# Side-chain variants of a minibinder against a Streptomyces DUF2797 protein

The target is a DUF2797 domain-containing protein from Streptomyces, possibly a single domain of it.

Target sequence: MPAGKELAFAVVGERRCLGVRRGARWTACPYAAVIDGGRTRDQCADCARLDRSRSVAADTMADDPRTYGVYLAYFGPGLLKVGITAAERGAARLVEQGAITYAWLGHGPLMAARRAEALLGTALDVRDRFGKAEKRAARTALPPVPERAAALAELHGAARGLAGWPEALEPAAFAWTDHTEVFGLERIPAAGVGEVEGLVAGDEVVGAVVAGVGADVYVRDAGGAGDSGGTGGAGVFVVDGRLLAGWVLRGAVGGVTTAGVRAGGEGGGGGEGAQGAQGSLF

The 63-residue starting minibinder: MLSAEKMKEIMKKVLGDDFDENTKISDDIPINVGDLAEAVFDILDDEDPFSSVIRILLYFLRR

This is the structural model for those sequences.
Amino acid sequence: MPAGKELAFAVVGERRCLGVRRGARWTACPYAAVIDGGRTRDQCADCARLDRSRSVAADTMADDPRTYGVYLAYFGPGLLKVGITAAERGAARLVEQGAITYAWLGHGPLMAARRAEALLGTALDVRDRFGKAEKRAARTALPPVPERAAALAELHGAARGLAGWPEALEPAAFAWTDHTEVFGLERIPAAGVGEVEGLVAGDEVVGAVVAGVGADVYVRDAGGAGDSGGTGGAGVFVVDGRLLAGWVLRGAVGGVTTAGVRAGGEGGGGGEGAQGAQGSLF
Amino acid sequence: MLSAEKMKEIMKKVLGDDFDENTKISDDIPINVGDLAEAVFDILDDEDPFSSVIRILLYFLRR
Repeated sequence: MPAGKELAFAVVGERRCLGVRRGARWTACPYAAVIDGGRTRDQCADCARLDRSRSVAADTMADDPRTYGVYLAYFGPGLLKVGITAAERGAARLVEQGAITYAWLGHGPLMAARRAEALLGTALDVRDRFGKAEKRAARTALPPVPERAAALAELHGAARGLAGWPEALEPAAFAWTDHTEVFGLERIPAAGVGEVEGLVAGDEVVGAVVAGVGADVYVRDAGGAGDSGGTGGAGVFVVDGRLLAGWVLRGAVGGVTTAGVRAGGEGGGGGEGAQGAQGSLF
Repeated sequence: MLSAEKMKEIMKKVLGDDFDENTKISDDIPINVGDLAEAVFDILDDEDPFSSVIRILLYFLRR
């Protein structure tokens, strides 16, 4: 008898633009525009255009009195990120980011944290974002926790050795936190994970939640009714929760998933030979 | 803003440890995901509310 939680919902009506989030403000879309359910973008073209100036608002917050933490986040082999967050957000930010493992690098005023983040980007080529497909592929082939921690320790040590360390940034001793259990990473199949790429009105998602990483939810299909082609493979598929943005949800009436599921295929992520076709960075 | 007494006070501040028991949430009530995200954004002052939104949805929509 499975003990997992079962997810069962339908999307109804039309998917609508979420408007613009700027600074500490959320402005509704003036048109309540209908948007494409086939992608995660939750804004119409007009709101997306306004949103591209979001960094301007961040610049105008320079006198923020809070202490910030600089964190190093691991998403898989070769997928290490630097970021900053208000210290009071603490570990919650790393859960939101879907960081498999993380460590703090230092704490201090916003400007010091920003300078450290920029320093790592420039001196160590540490990126501040990775593609969704890369992160998903890495989750199916994670090394043991000690290897993840060692990768973070190496980056932490390299960062501490850099010239230009901001004086106001208090260094943090290396210590790491791993999210294997919290995210359910061991329940993600090594191959055959299907993907829901989009939702159309009336689509249902029904199944046990086996893992959750950032906005990604991994669902084992409830029924696998004979010729239900949507859940091929291992019977597990992933839904990017951002696909739900702009929808109205209602409880599912059926017992199986009807949303389109693209079959998962290759374990270990798209192999070296097929790379490039999907590796675009946006 | 969302109803259902504010979605049970934004599900006890995004699923505080003892949230569960004395509440029944009908799975027939429509959830506007945009409205929920806005409410989470306002309550948590969170630049990216969707991780919390997903946690709430997983709790709310279970069978």

The site includes target strands carrying L7 to F9 and V248 to G251, a helical stretch around G241 and R242, and outlying residues such as W26, R89 and E96. The binder meets it with the loop leading into helix 2, helices 2 and 3, and its C-terminal tail. All structures and outcomes here are computed, with binding judged from predicted complexes rather than measured. Each step mutates the template, the highest-ranking design so far.

## L58R

Binder L58, in helix 3, rests against target L7. With arginine here, the design ranks lower than the start, which remains the template. The model cannot place the variant reliably, so its contacts are unknown. A long, charged side chain probably suits this nonpolar surface poorly.

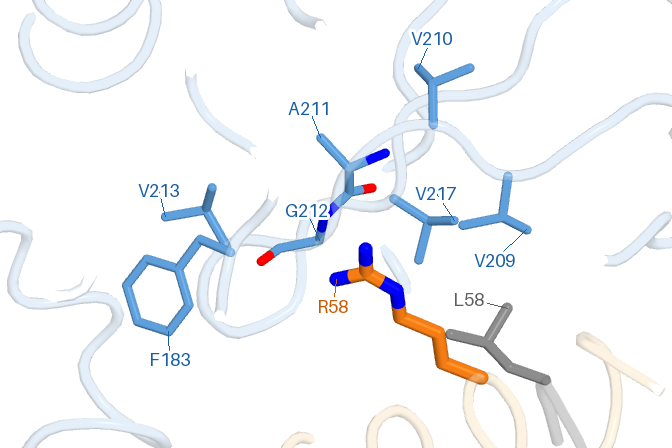
L58R laid over the template's pose, with the old side chain gray, the new one orange, and target residues including F183, V209 and V217 blue. In every panel, a dashed line is a polar contact in that particular model; the text goes by what most predictions agree on, which may be fewer bonds.

## P30E + I31M + V33F

In the binder's loop, P30 touches target R250 and I31 pairs its backbone with target L249. Binder V33, in helix 2, sits against target L244, A245 and L249 and hydrogen-bonds to W247 through the backbone.

By the model, this variant is far less likely to bind, and it is set aside. No dependable pose emerges. Phenylalanine may be too bulky to let the backbones pair, but any of the mutations could be responsible.

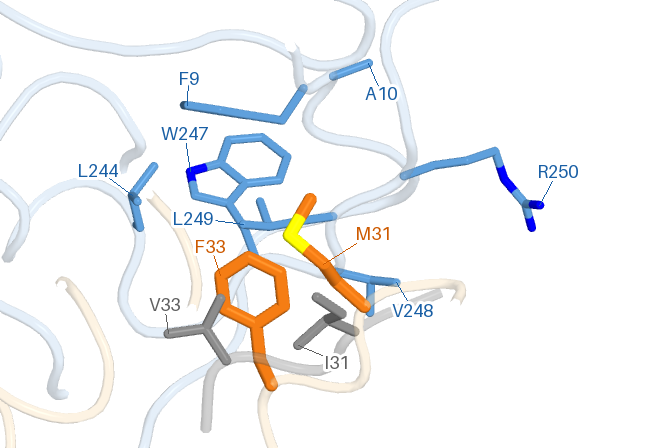
V33F and I31M overlaid on the template's pose, near target L244, W247 and L249.

## L61F

Binder L61, just past helix 3, contacts target L7 and F9 and shares a backbone hydrogen bond with A8. Predicted affinity is much higher with phenylalanine, and L61F enters the template.

F61 retains the contacts with target A8 and F9, gives up L7, and reaches L249, R250 and G251. The broad ring appears to bridge the two target strands more fully than leucine does.

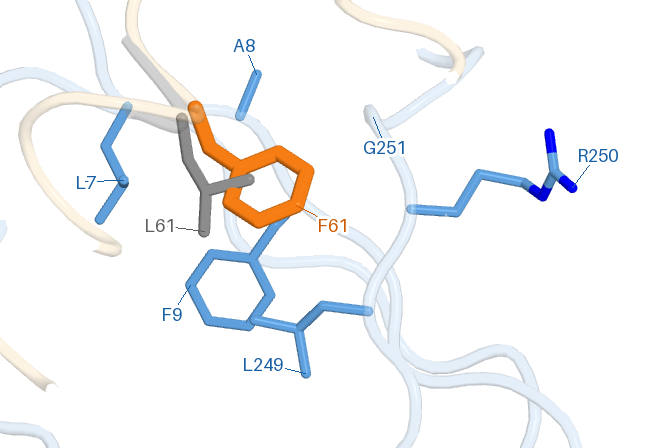
L61F among target L7, A8, F9, L249, R250 and G251.

## L58V

In this template, binder L58 touches target L7 and V217. The valine variant ranks higher and is carried forward.

V58 keeps both partners and adds target M1 and V209. Elsewhere, binder D46 gains a salt bridge to target R93, while binder F50 and S51 pick up packing against target R242 and G214, respectively. A shorter nonpolar side chain may let helix 3 settle closer, which would also fit the result with arginine.

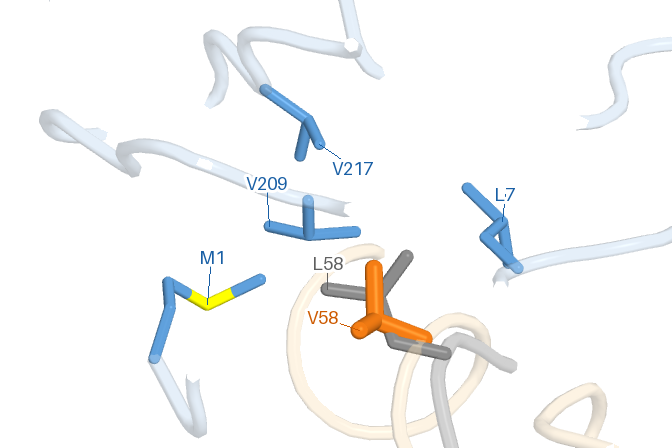
L58V beside target M1, L7, V209 and V217.

## F50W

Binder F50, in helix 3, lies against target L18, R242 and A245. Tryptophan leaves the ranking about the same, so the template keeps F50. W50 touches those same residues, suggesting that the larger ring finds little extra to hold.

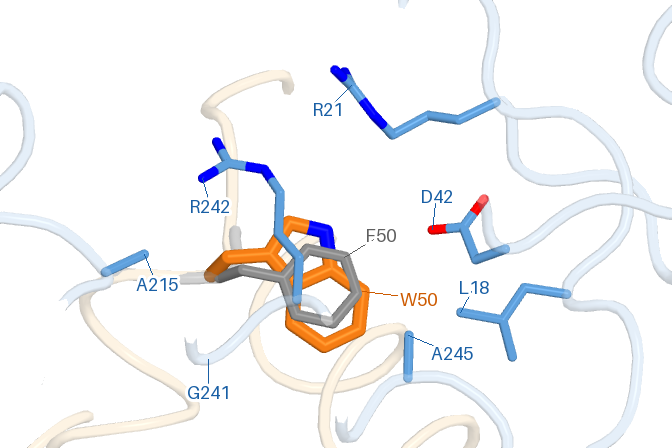
F50W with target residues including L18, R242 and A245.

## I54V

One helical turn along, binder I54 contacts target A215, V217 and G241. Predicted affinity hardly moves with valine, and the template stands. V54 preserves these contacts, though binder R55 loses touch with target M1. Isoleucine's extra carbon seems dispensable here.

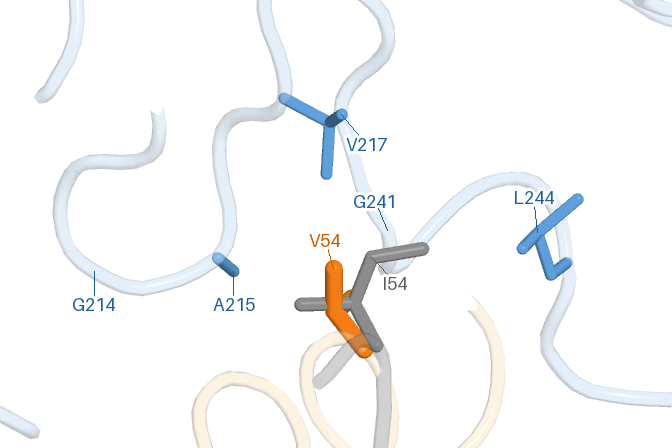
I54V near target A215, V217 and G241.

## S51T + F61W + R62F

Binder S51, in helix 3, hydrogen-bonds to the backbone of target E96 and G214. In the tail, binder F61 spans target F9 and L249 to G251, and binder R62 leans on target K5. The combination is predicted to bind far worse and is dropped.

T51 now bonds to target E96 and A215, and W61 and F62 keep their predecessors' packing partners. However, the backbone hydrogen bonds from binder 61 to target A8 and binder R63 to target E6 disappear. Binder V58 also leaves target L7, and R63 leaves target A8. Added bulk may lift the tail off the target strand, although no single mutation can be blamed.

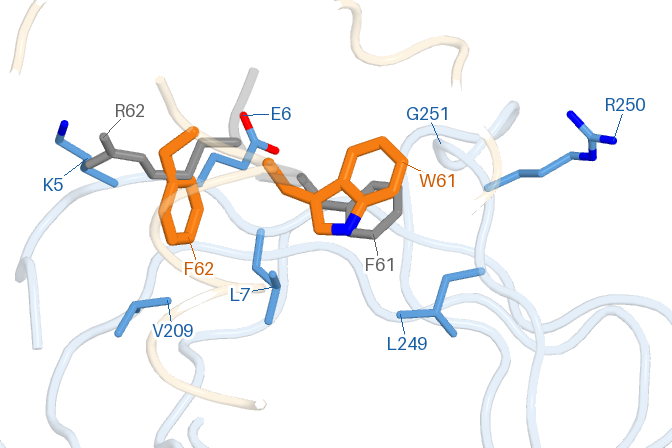
F61W and R62F with target residues including K5, E6, L7 and L249.

## F41S

Binder F41, in helix 2, covers target R21, A24, R25 and W26. The serine variant ranks about level with the template and is not kept.

S41 touches only target W26. Binder E47 gains a hydrogen bond to the backbone of target G23, while some packing lapses, including binder F50 against target L18. Either the ring contributes little or the new bond offsets its loss.

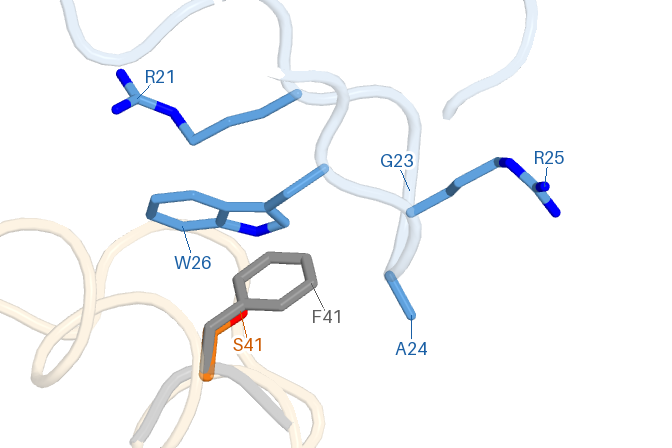
F41S facing target R21 and G23 to W26.

## F50W + I54V + L57I

These mutations run along one face of binder helix 3. F50 touches target L18, R242 and A245, I54 touches target A215, V217 and G241, and L57 touches target L249. Together they give higher predicted affinity, and all three join the template.

I57 reaches target F9 as well as L249, W50 keeps the same partners, and V54 lets go of target A215. In helix 2, binder A37 and F41 come away from target W26. Since F50W and I54V are each neutral alone, the branched I57 is a plausible source of the gain, but it is not tested alone and the mutations may cooperate.

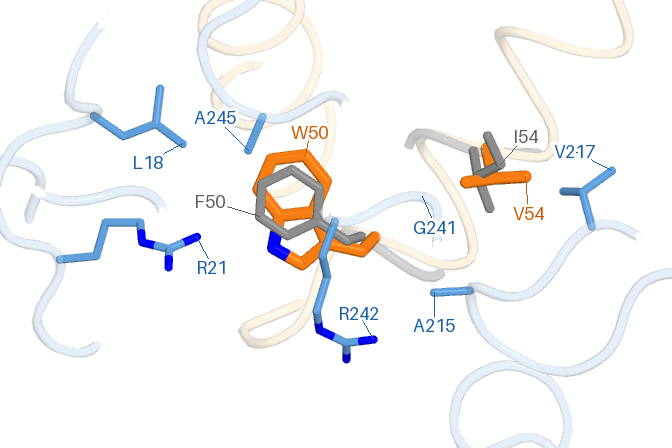
F50W and I54V near target L18, V217, G241, R242 and A245.

## P30I

Binder P30 lies against target R250 from the loop before helix 2. Isoleucine is predicted to bind about equally well, and proline stays. I30 only grazes target V248 to R250, and binder D28 loses its backbone hydrogen bond to R250, while binder M1 meets target V182. The proline's rigidity appears not to be essential.

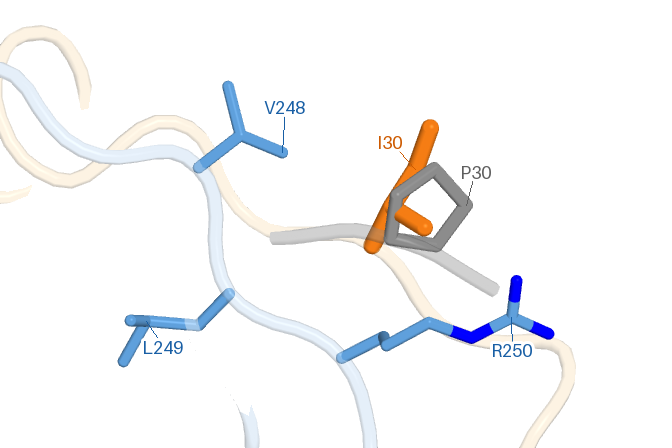
P30I alongside target V248, L249 and R250.

## D27E

Earlier in that loop, binder D27 contacts target G251. Lengthening it to glutamate makes no clear difference to the ranking, leaving the template unchanged.

E27 touches target V253 and hydrogen-bonds through its backbone to R250, while binder D45 comes near the similarly charged target E88. These effects may cancel, or either acid may serve.

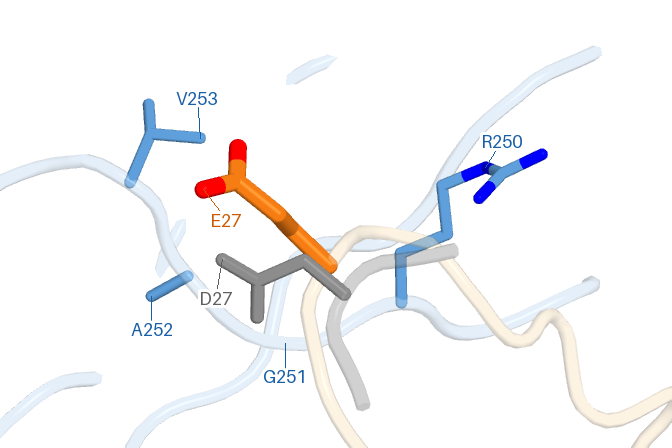
D27E next to target R250, G251, A252 and V253.

## D46A + R55Y + I57E

Binder loop residue D46 forms a salt bridge with target R89 and sits near the negative E96. In helix 3, binder R55 just brushes target V95 and F183, and binder I57 nestles against target F9 and L249.

This variant ranks far lower and is discarded. Its placement on the target is too uncertain to assign contacts. Burying glutamate against nonpolar residues is a likely cost, though the removed salt bridge and the tyrosine may also matter.

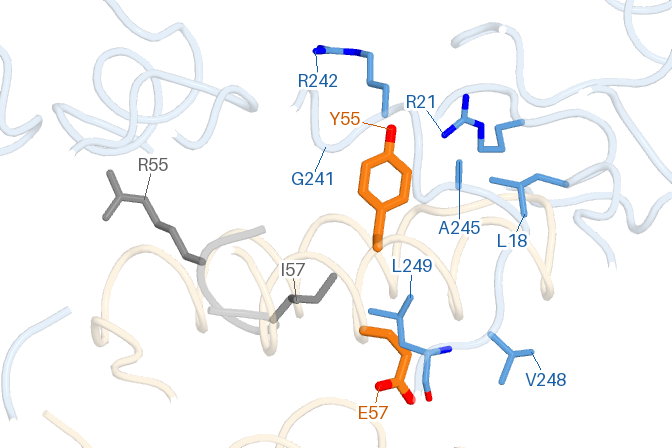
R55Y and I57E superimposed on the template's pose, with target residues including R242, A245 and L249.

## F41R

Binder F41 now touches target G23 and A24. With arginine, the design is about as likely to bind, by the model, and the template holds.

R41 contacts target R21 despite their shared positive charge, and binder E38 forms a salt bridge with that same residue. Attraction may balance repulsion, but the serine result suggests that this position is simply tolerant.

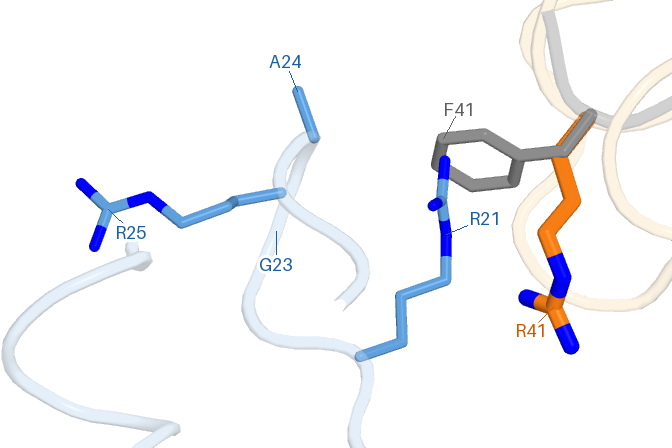
F41R near target R21, G23, A24 and R25.

## I31Y

Binder I31 engages target L249 through a backbone hydrogen bond. Predicted affinity is lower with tyrosine, so isoleucine is retained.

Y31 keeps that bond without adding side-chain contacts. Binder D28 loses its bond to target R250 and binder V58 leaves target L7, while helix 2 regains contact with target R25 and W26. These shifts do not clearly explain the drop; the ring may disturb the binder's own packing.

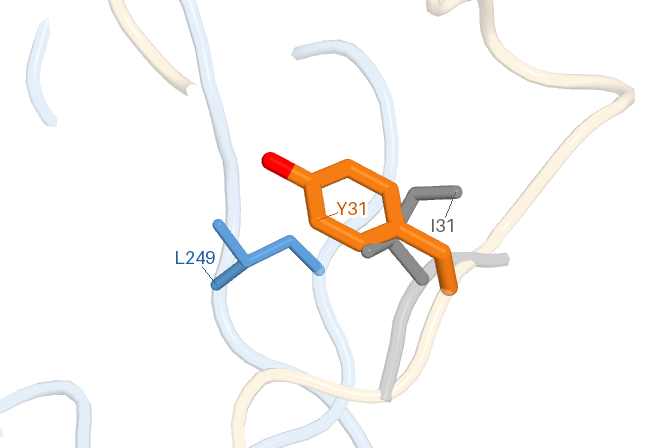
I31Y opposite target L249.

## I29L

Binder loop residue I29 makes only glancing contact with target L249 and R250. Leucine ranks much the same and is not adopted. L29 has no consistent target partner, and binder D28 again loses its bond to target R250. This side chain probably contributes little to the interface.

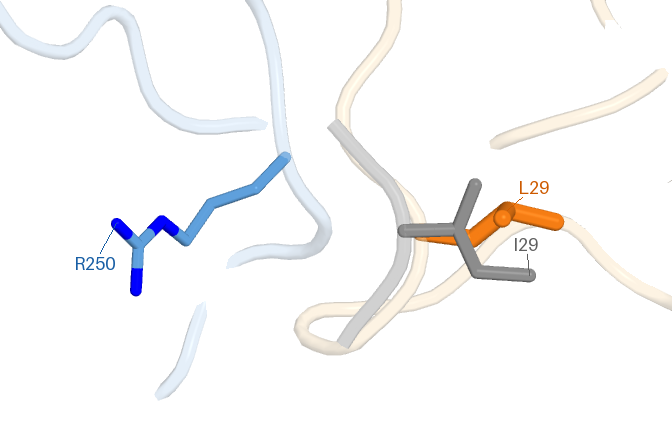
I29L near target R250.

## The resulting design and what the target favors

The best design overall carries F50W + I54V + L57I + L58V + L61F. It ranks far higher than the start, with a confidently predicted interface.

Its sequence: MLSAEKMKEIMKKVLGDDFDENTKISDDIPINVGDLAEAVFDILDDEDPWSSVVRIIVYFFRR

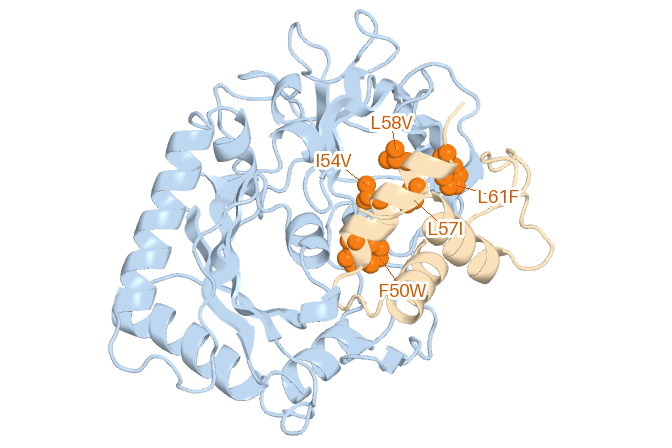
The whole final complex, with the target pale blue, the binder pale orange, and side chains that differ from the start as orange spheres.

The predictions favor a close-fitting nonpolar face on helix 3 and the tail. The clearest preferences are phenylalanine at binder 61, between target F9 and L249 to G251, and valine at 58, against target L7, V209 and V217. Isoleucine at 57 is favored in company with W50 and V54. Taken singly, 50 accepts phenylalanine or tryptophan, and 54 isoleucine or valine.

Backbone hydrogen bonds frame this face, joining binder 31 and 33 to target L249 and W247, and binder 61 and 63 to target A8 and E6. Binder 27, 29, 30 and 41 tolerate the substitutions tried.

The predictions disfavor arginine at binder 58 and tyrosine at 31. Less certainly, because the evidence comes from combined mutations, they argue against charge at 57, loss of the acid at 46, and extra bulk at 33 or in the tail, where the backbones pair.